Mutations in an antibody Fv against a halobacterial HEPN domain-containing protein

The target was a HEPN domain-containing protein from Halobacteria: MDNSSIEDTLDAVLAEFRIGSGRPETGLEVDDPALLQLRKSCRMLETVRSLQKQNGYYTVIIEASFASIERSIQFYLRENGYIRDGEFVDHRKVYELGENAALYGTDFKEKLVQLWENNRSRTYYREGVGTEENARLMVDLAEQIHRHILQLASRSHECICSGD

The starting Fv had a heavy chain (HC) and a light chain (LC), each numbered sequentially: VH: QVQLVQSGAEVKKPGASVKVSCKASGYTFDDYIMHWVRQAPGQGLEWMGRIVPYNGETKYAPRLQDRVTMTRDTSTSTVYMELSSLRSEDTAVYYCARIDFKPTLQNYWGQGTTVTVSS VL: DVVMTQSPLSLPVTLGQPASISCKSSQSLLVFGGNSLLNWFQQRPGQSPRRLIYEASKRDSGVPDRFSGSGSGTDFTLKISRVEAEDVGVYYCMQFVNQRVTFGQGTRLEIK

Co-folded model of the target and the binder:
Amino acid sequence: MDNSSIEDTLDAVLAEFRIGSGRPETGLEVDDPALLQLRKSCRMLETVRSLQKQNGYYTVIIEASFASIERSIQFYLRENGYIRDGEFVDHRKVYELGENAALYGTDFKEKLVQLWENNRSRTYYREGVGTEENARLMVDLAEQIHRHILQLASRSHECICSGD
Amino acid sequence: QVQLVQSGAEVKKPGASVKVSCKASGYTFDDYIMHWVRQAPGQGLEWMGRIVPYNGETKYAPRLQDRVTMTRDTSTSTVYMELSSLRSEDTAVYYCARIDFKPTLQNYWGQGTTVTVSS
Amino acid sequence: DVVMTQSPLSLPVTLGQPASISCKSSQSLLVFGGNSLLNWFQQRPGQSPRRLIYEASKRDSGVPDRFSGSGSGTDFTLKISRVEAEDVGVYYCMQFVNQRVTFGQGTRLEIK
Repeated sequence: MDNSSIEDTLDAVLAEFRIGSGRPETGLEVDDPALLQLRKSCRMLETVRSLQKQNGYYTVIIEASFASIERSIQFYLRENGYIRDGEFVDHRKVYELGENAALYGTDFKEKLVQLWENNRSRTYYREGVGTEENARLMVDLAEQIHRHILQLASRSHECICSGD
Repeated sequence: QVQLVQSGAEVKKPGASVKVSCKASGYTFDDYIMHWVRQAPGQGLEWMGRIVPYNGETKYAPRLQDRVTMTRDTSTSTVYMELSSLRSEDTAVYYCARIDFKPTLQNYWGQGTTVTVSS
Repeated sequence: DVVMTQSPLSLPVTLGQPASISCKSSQSLLVFGGNSLLNWFQQRPGQSPRRLIYEASKRDSGVPDRFSGSGSGTDFTLKISRVEAEDVGVYYCMQFVNQRVTFGQGTRLEIK
């Protein structure tokens, strides 16, 4: 293995992030941190739908679906002042704040936390292997949560998701 | 034991301001949203707004938005509600309340602070 | 804004008889999982309000079995199966789904 090539690439990556010479991703150039979360969620949903067309990639689809769910919830929380700009909030706290914000009741919140901690951990980090059905259901869940949050916030016109 | 202890009764003239305090104890102050609710004599409950103690972010009832300010002091576990440009119709009992949707936690209300606005 | 409308506003009841209070919301209170996030509060004379019911039908800790909540979406009911003297007070429905709290007008329950 050529470690000098890896180090050169790492240095180039660090330099480019410092300089920031490229164009921002279309549709993500917004000043509103809450809206940015919403649009990142949209991009994740577009990506998982594209991957579904290719058979396989179930672990990646599952992970991106989890990320989309969390960003949709964070959009709502930031929009309504439950999370400030620059504030770090871990995964469990996001789901708890969602209950406090009346996105869902306690039973639903407990299921989301269980899904994240137990099933995702087992599927991704332990012995579990993601199946086609697991991936399909995760995408369905992520899309439904996203749409519901858009309706609650009356911000459907700000979404950049294609096809839903 | 969760307690919400409010400051004492106030008598004010029209046009003045009032600042009511609510000291929380018996729980992690930063973890729960605090609401302010008032009740005029013989009337129902009116929500005034809420504050997120962790970060100080507020949301106010639209009818009061121009006159109400809520703040908190995390070092003393205390929230404050200030209402300016007082009118006679602001005469009410003012409650701080930890209103929670979680099944494992009871809702807790302060004892109430009577604010009387009279000339 | 979400309007919460209670009926009746005054409810005289004979001890030991049932009581029923209606609450209607101008918008749906349905959230994920089929739950409706409707709360019921009781305010006894001279006391602060206290929550009785959350999520439309779930009793809070320490609330007697004679209190029950039902309904979904926009139409909700609080029932007391056998009214006791300690049940005298004002009952409020309340919602927080749209990030602003709205109370119903209140229903005053009195013993005939």

Every structure and outcome described here was predicted, and none was measured.

Applied to the starting design, HC N55W was predicted to disfavor binding. HC N55, in CDR-H2, had only grazed target G81. The variant could not be placed reliably, so crowding by the large indole ring was only a possible cause.

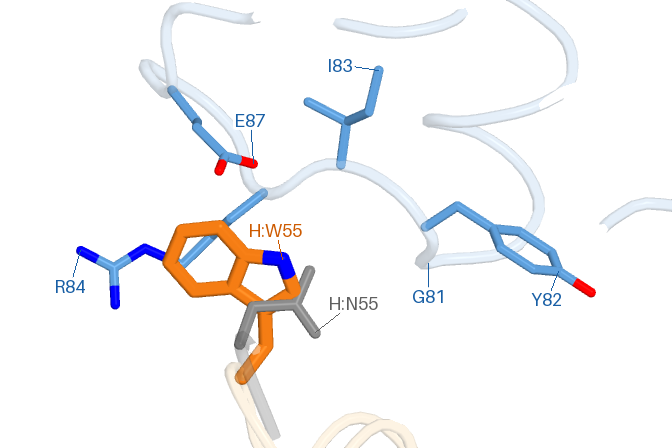
HC N55W near target G81 and R84, with the old side chain gray, the new one orange and target residues blue. These views use one predicted model apiece and draw its polar contacts as dashes; only those that persist from model to model count as bonds in the text.

The HC N55D variant was computed to be an impaired binder. Aspartate kept the size of the asparagine beside target G81 but added a charge and removed a hydrogen-bond donor. No dependable model showed which change mattered.

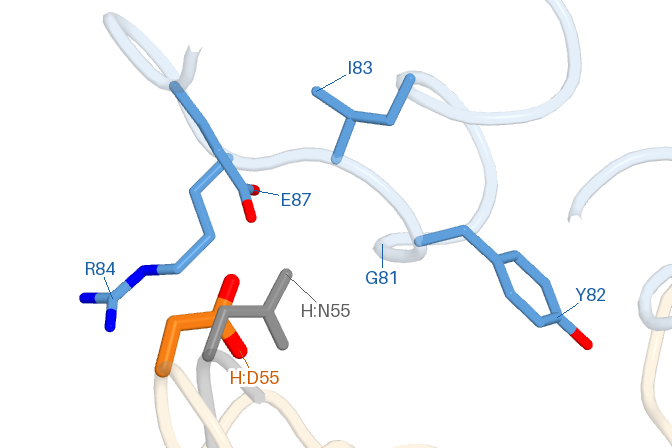
HC N55D near target G81 and R84, with the variant laid onto the earlier design's pose.

Under HC N55H + HC E57D + LC E55D, predicted binding was far worse. Both HC residues had brushed target G81, while LC E55, in CDR-L2, had hydrogen-bonded to the backbone of target T106. A shorter aspartate might not have reached that backbone, but the geometry was uncertain and no single mutation could be blamed.

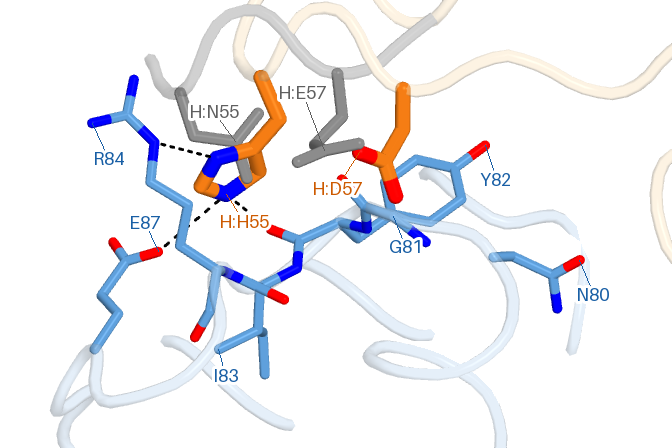
HC N55H + HC E57D near target N80, G81 and R84.

Computed affinity following HC D100E + LC L30R + LC V31I turned out essentially unchanged. Neither acid at HC 100, in CDR-H3, engaged the target consistently. In CDR-L1, arginine gave up leucine's marginal contact with target H148, while isoleucine lay against target L103 and Y104 as valine had. LC F96 gained contact with target A102, but the starting design remained the best design so far.

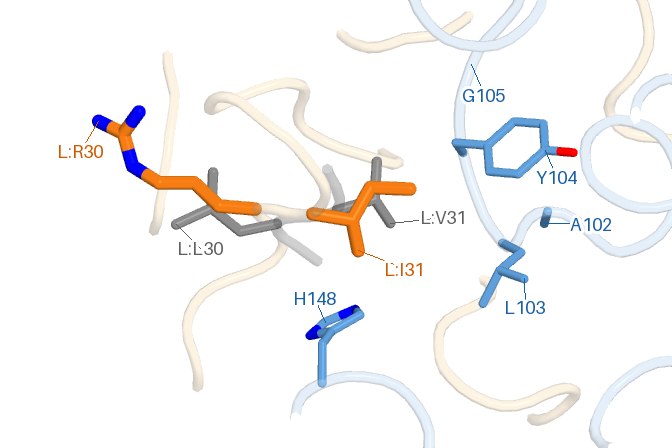
LC L30R + LC V31I near target L103, Y104 and H148.

The binding prediction for HC N55T was a gain. Where asparagine had hardly reached target G81, threonine hydrogen-bonded to its backbone and rested against both G81 and R84. LC F32 and LC F96 also gained contacts with target I149 and A102, respectively. A small, neutral, branched side chain bearing a hydroxyl apparently fitted this target loop better than asparagine, aspartate or tryptophan. The mutation was carried forward.

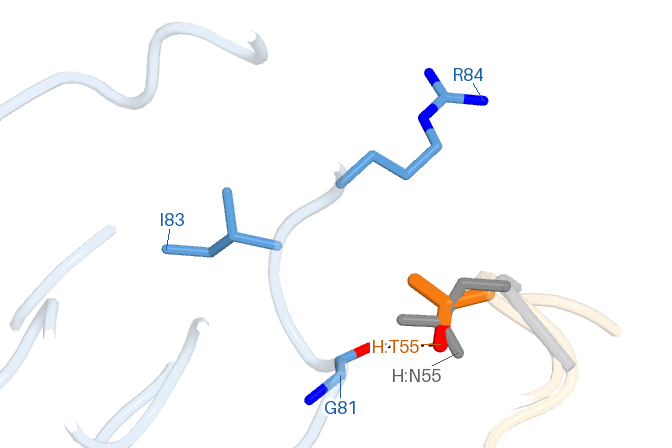
HC N55T near target G81, I83 and R84, with the earlier binder laid onto the variant's pose.

Applied to the best design so far, HC R50H was expected to disfavor binding. This CDR-H2 arginine had hydrogen-bonded to the backbone of target N80, whereas histidine, probably too short, found no lasting partner. LC N98 also lost its hold on target L152.

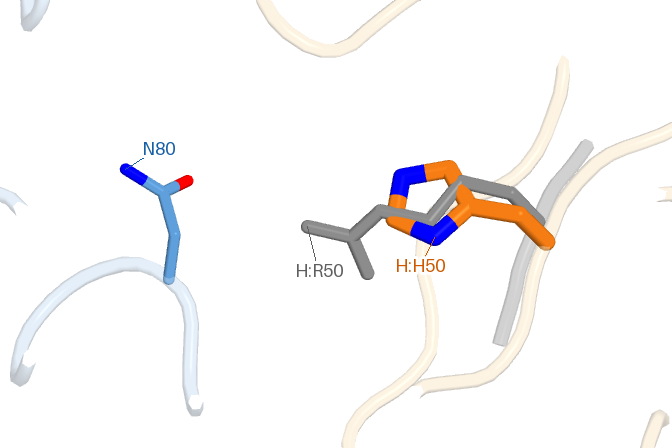
HC R50H beside target N80.

The HC K59R variant was modelled as an equivalent binder. Lysine, in CDR-H2, had hydrogen-bonded to target N80. Arginine kept that bond, leaned against the same residue and added a bond to the backbone of target E79. The extra contacts brought no clear advantage, and lysine was retained.

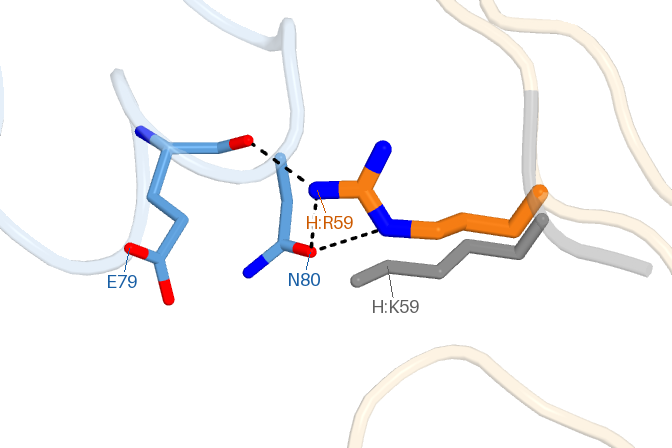
HC K59R beside target E79 and N80.

Under LC F32R, predicted binding was worse. The CDR-L1 phenylalanine had nestled among target Y104, F108, I145, H148 and I149, but arginine only skimmed F108. This largely nonpolar patch probably offered little compensation for stripping water from a charged group.

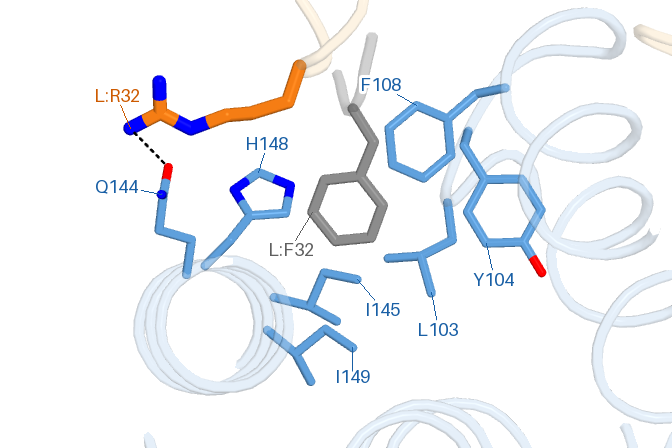
LC F32R near target Y104, F108, I145 and H148.

Computed affinity following HC K59E turned out far lower. Glutamate replaced the lysine that had bonded to target N80, and no reliable complex emerged. Because arginine had been tolerated, the position seemed to need a positive charge, a hydrogen-bond donor or both.

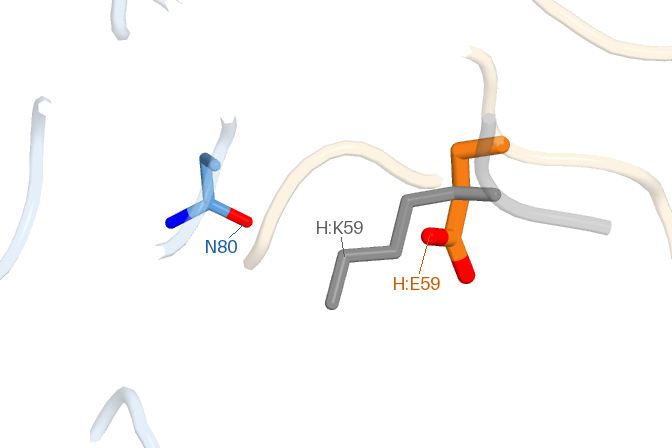
HC K59E beside target N80.

The binding prediction for LC F32L was a gain. Leucine kept phenylalanine's contacts with target Y104, F108, I145 and H148, though not I149, and its backbone formed a hydrogen bond with that of target L103. The smaller hydrophobic side chain may have let the two main chains approach. Although LC E55 lost its bond to target T106, LC F32L joined HC N55T in the best design so far.

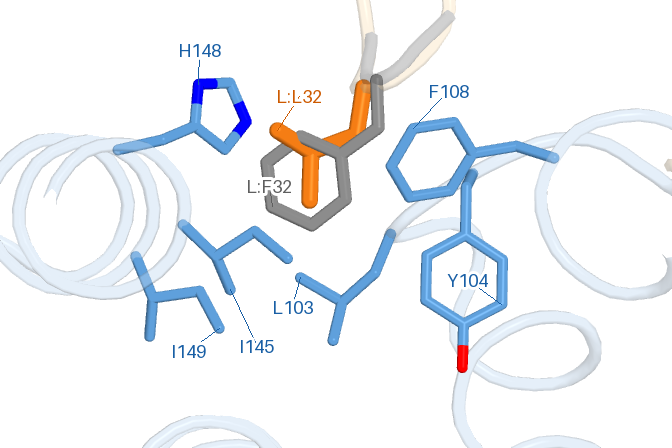
LC F32L near target L103, Y104, F108 and H148.

The modelled interaction of the HC K59T + HC K102T + LC Q99Y variant lost much of its strength. HC K59 had bonded to target N80, and HC K102, in CDR-H3, had lain against target E99 and bonded to N100. LC Q99, in CDR-L3, had bonded to target Y82 and the backbone of A101. Several polar contacts were thus at risk together, and without a trustworthy structure or single mutants their contributions could not be separated.

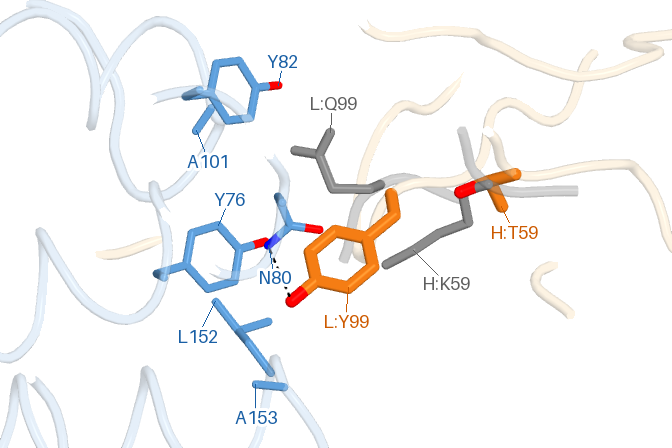
HC K59T + LC Q99Y near target N80, Y82 and A101.

Applied to the best design so far, HC I33F + HC Y54L + HC E57H was predicted to be binding-neutral. Phenylalanine, in CDR-H1, met target Y82 as isoleucine had. In CDR-H2, leucine still touched target R84 but lost tyrosine's hydrogen bonds to R84 and E87, while histidine kept glutamate's packing and added a bond to the backbone of target E79. Among other shifts, HC D30 gained a salt bridge with target R84. Gains and losses may have cancelled, and the mutations were not kept.

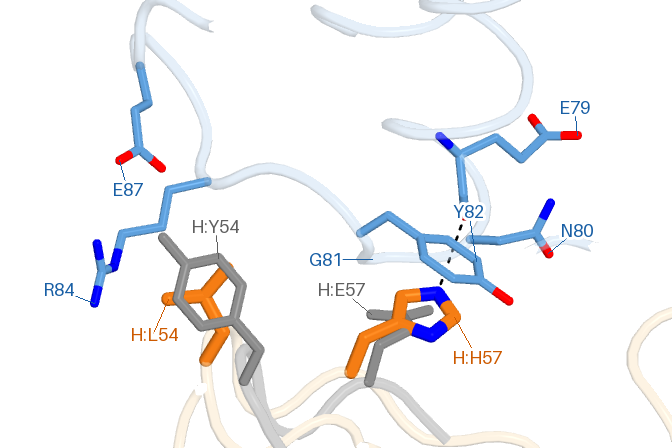
HC Y54L + HC E57H near target E79, N80, R84 and E87.

The HC K59Q variant was computed to be an impaired binder. Glutamine preserved the hydrogen bond to target N80, although HC P103 lost contact with target T106 and LC N98 lost a bond to target Y76. Together with the arginine and glutamate results, this suggested that positive charge mattered beyond the hydrogen bond itself.

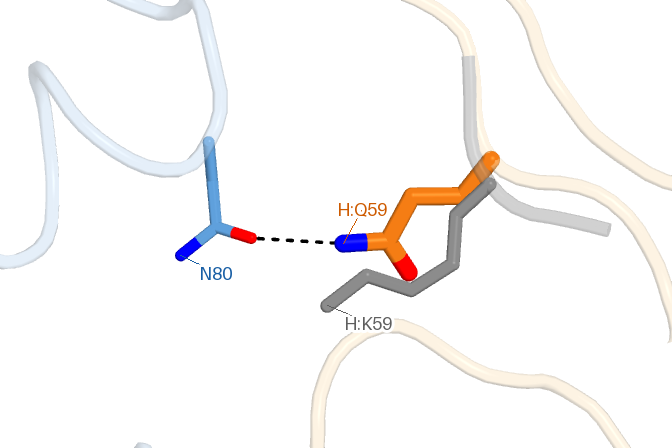
HC K59Q beside target N80.

Under LC V31N + LC L32P + LC N98S, predicted binding was better. LC N31 exchanged valine's contact with target Y104 for packing against L103 and a bond to the backbone of A102. LC P32 lay against target L103, H148 and L152, giving up leucine's backbone bond and its contacts with Y104, F108 and I145. In CDR-L3, LC S98 kept the bond to the backbone of target L152 but not that to Y76.

Nearby, new hydrogen bonds joined the LC L30 backbone to target H148, the LC G33 backbone to that of target L103, and LC N35 to the backbone of target G105. Proline may have stiffened CDR-L1 in a complementary shape, although no variant isolated its effect. All three mutations were carried forward.

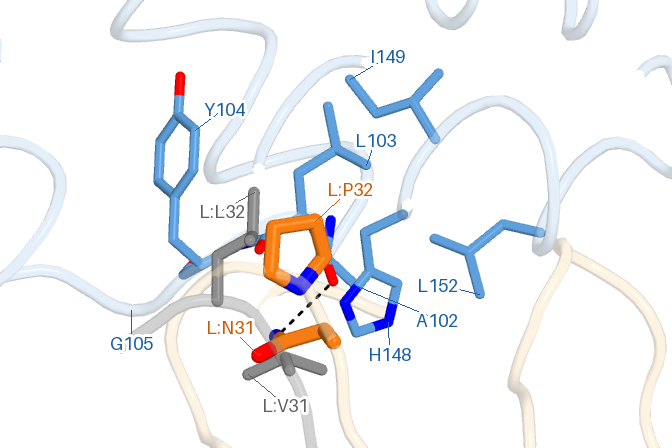
LC V31N + LC L32P near target A102, L103, H148 and L152.

Computed affinity following LC N35K turned out lower. The CDR-L1 asparagine had bonded to the backbone of target G105, whereas lysine made no persistent contact. A short amide seemed better suited to that backbone, and new CDR-H3 contacts with target N100 and A102 did not compensate.

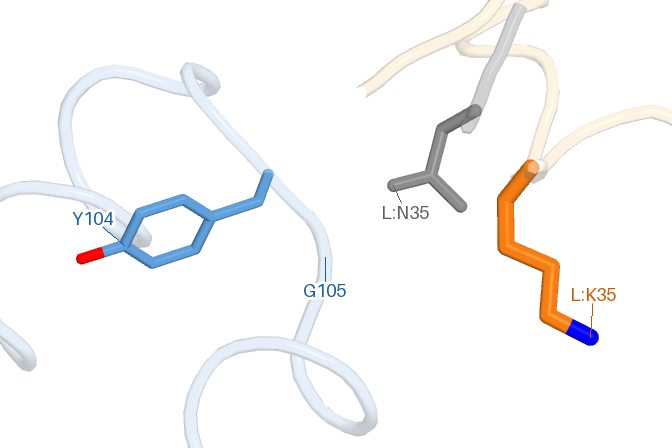
LC N35K beside target Y104 and G105.

The binding prediction for LC G33S was a large loss. Serine touched target F108, but glycine's main-chain hydrogen bond with target L103 disappeared. Lacking a side chain, glycine probably allowed a backbone conformation or a close approach that serine could not match.

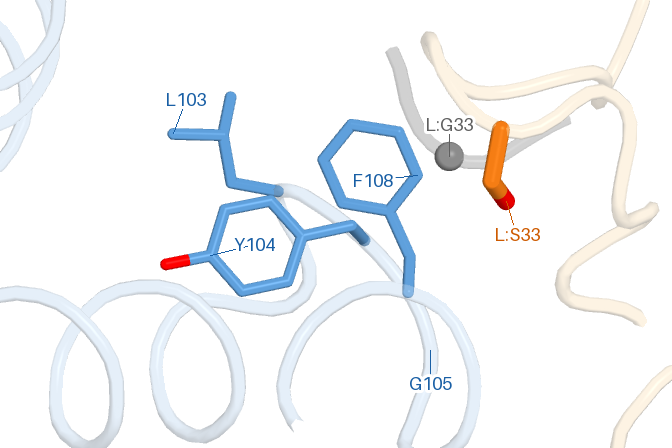
LC G33S near target L103 and F108.

The modelled interaction of the LC N31T variant was far weaker than that of the best design so far. Threonine rested against target Y104, losing asparagine's bond to A102 and contact with L103. LC L30 also lost its bond to target H148, and LC P32 shifted from target L103 and L152 toward F108. The asparagine thus appeared to hold the surrounding loop in position.

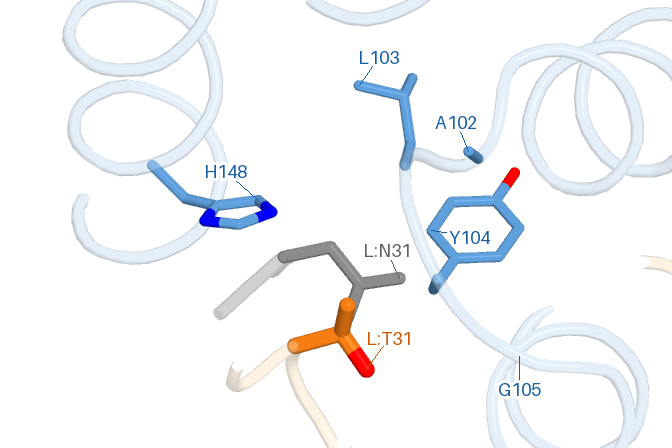
LC N31T near target A102, L103, Y104 and H148.

The best design overall carried HC N55T + LC V31N + LC F32P + LC N98S and was predicted to bind far better than the start, with a confidently modelled interface.

Its sequence was: VH: QVQLVQSGAEVKKPGASVKVSCKASGYTFDDYIMHWVRQAPGQGLEWMGRIVPYTGETKYAPRLQDRVTMTRDTSTSTVYMELSSLRSEDTAVYYCARIDFKPTLQNYWGQGTTVTVSS VL: DVVMTQSPLSLPVTLGQPASISCKSSQSLLNPGGNSLLNWFQQRPGQSPRRLIYEASKRDSGVPDRFSGSGSGTDFTLKISRVEAEDVGVYYCMQFVSQRVTFGQGTRLEIK

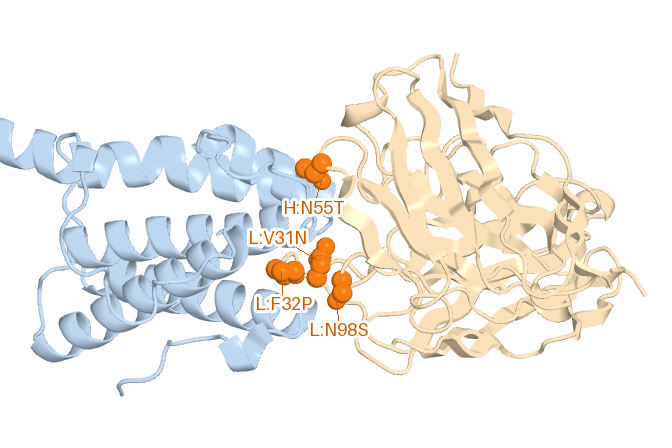
The final complex, with the target pale blue, the binder pale orange and side chains that differ from the start as orange spheres.

The predictions favored a binder that hydrogen-bonded to the backbone of two target loops. Along target A102 to G105, they favored short amides at LC 31 and LC 35 and glycine at LC 33. LC 32 suited a compact nonpolar residue facing the helix around target H148, either leucine or, alongside LC N31 and LC S98, proline. Along target N80 to E87, they favored a long donor, arginine, at HC 50, threonine at HC 55 and a positive residue at HC 59, although the last showed no steady contact in the final model. HC I33, HC Y54, HC K102 and LC Q99 also lined the interface, but none was tested alone.

The predictions disfavored tryptophan or aspartate at HC 55, histidine at HC 50, glutamine or especially glutamate at HC 59, and long positive side chains at LC 32 or LC 35. In the final CDR-L1 loop, even the modest changes to threonine at LC 31 or serine at LC 33 carried a large predicted cost.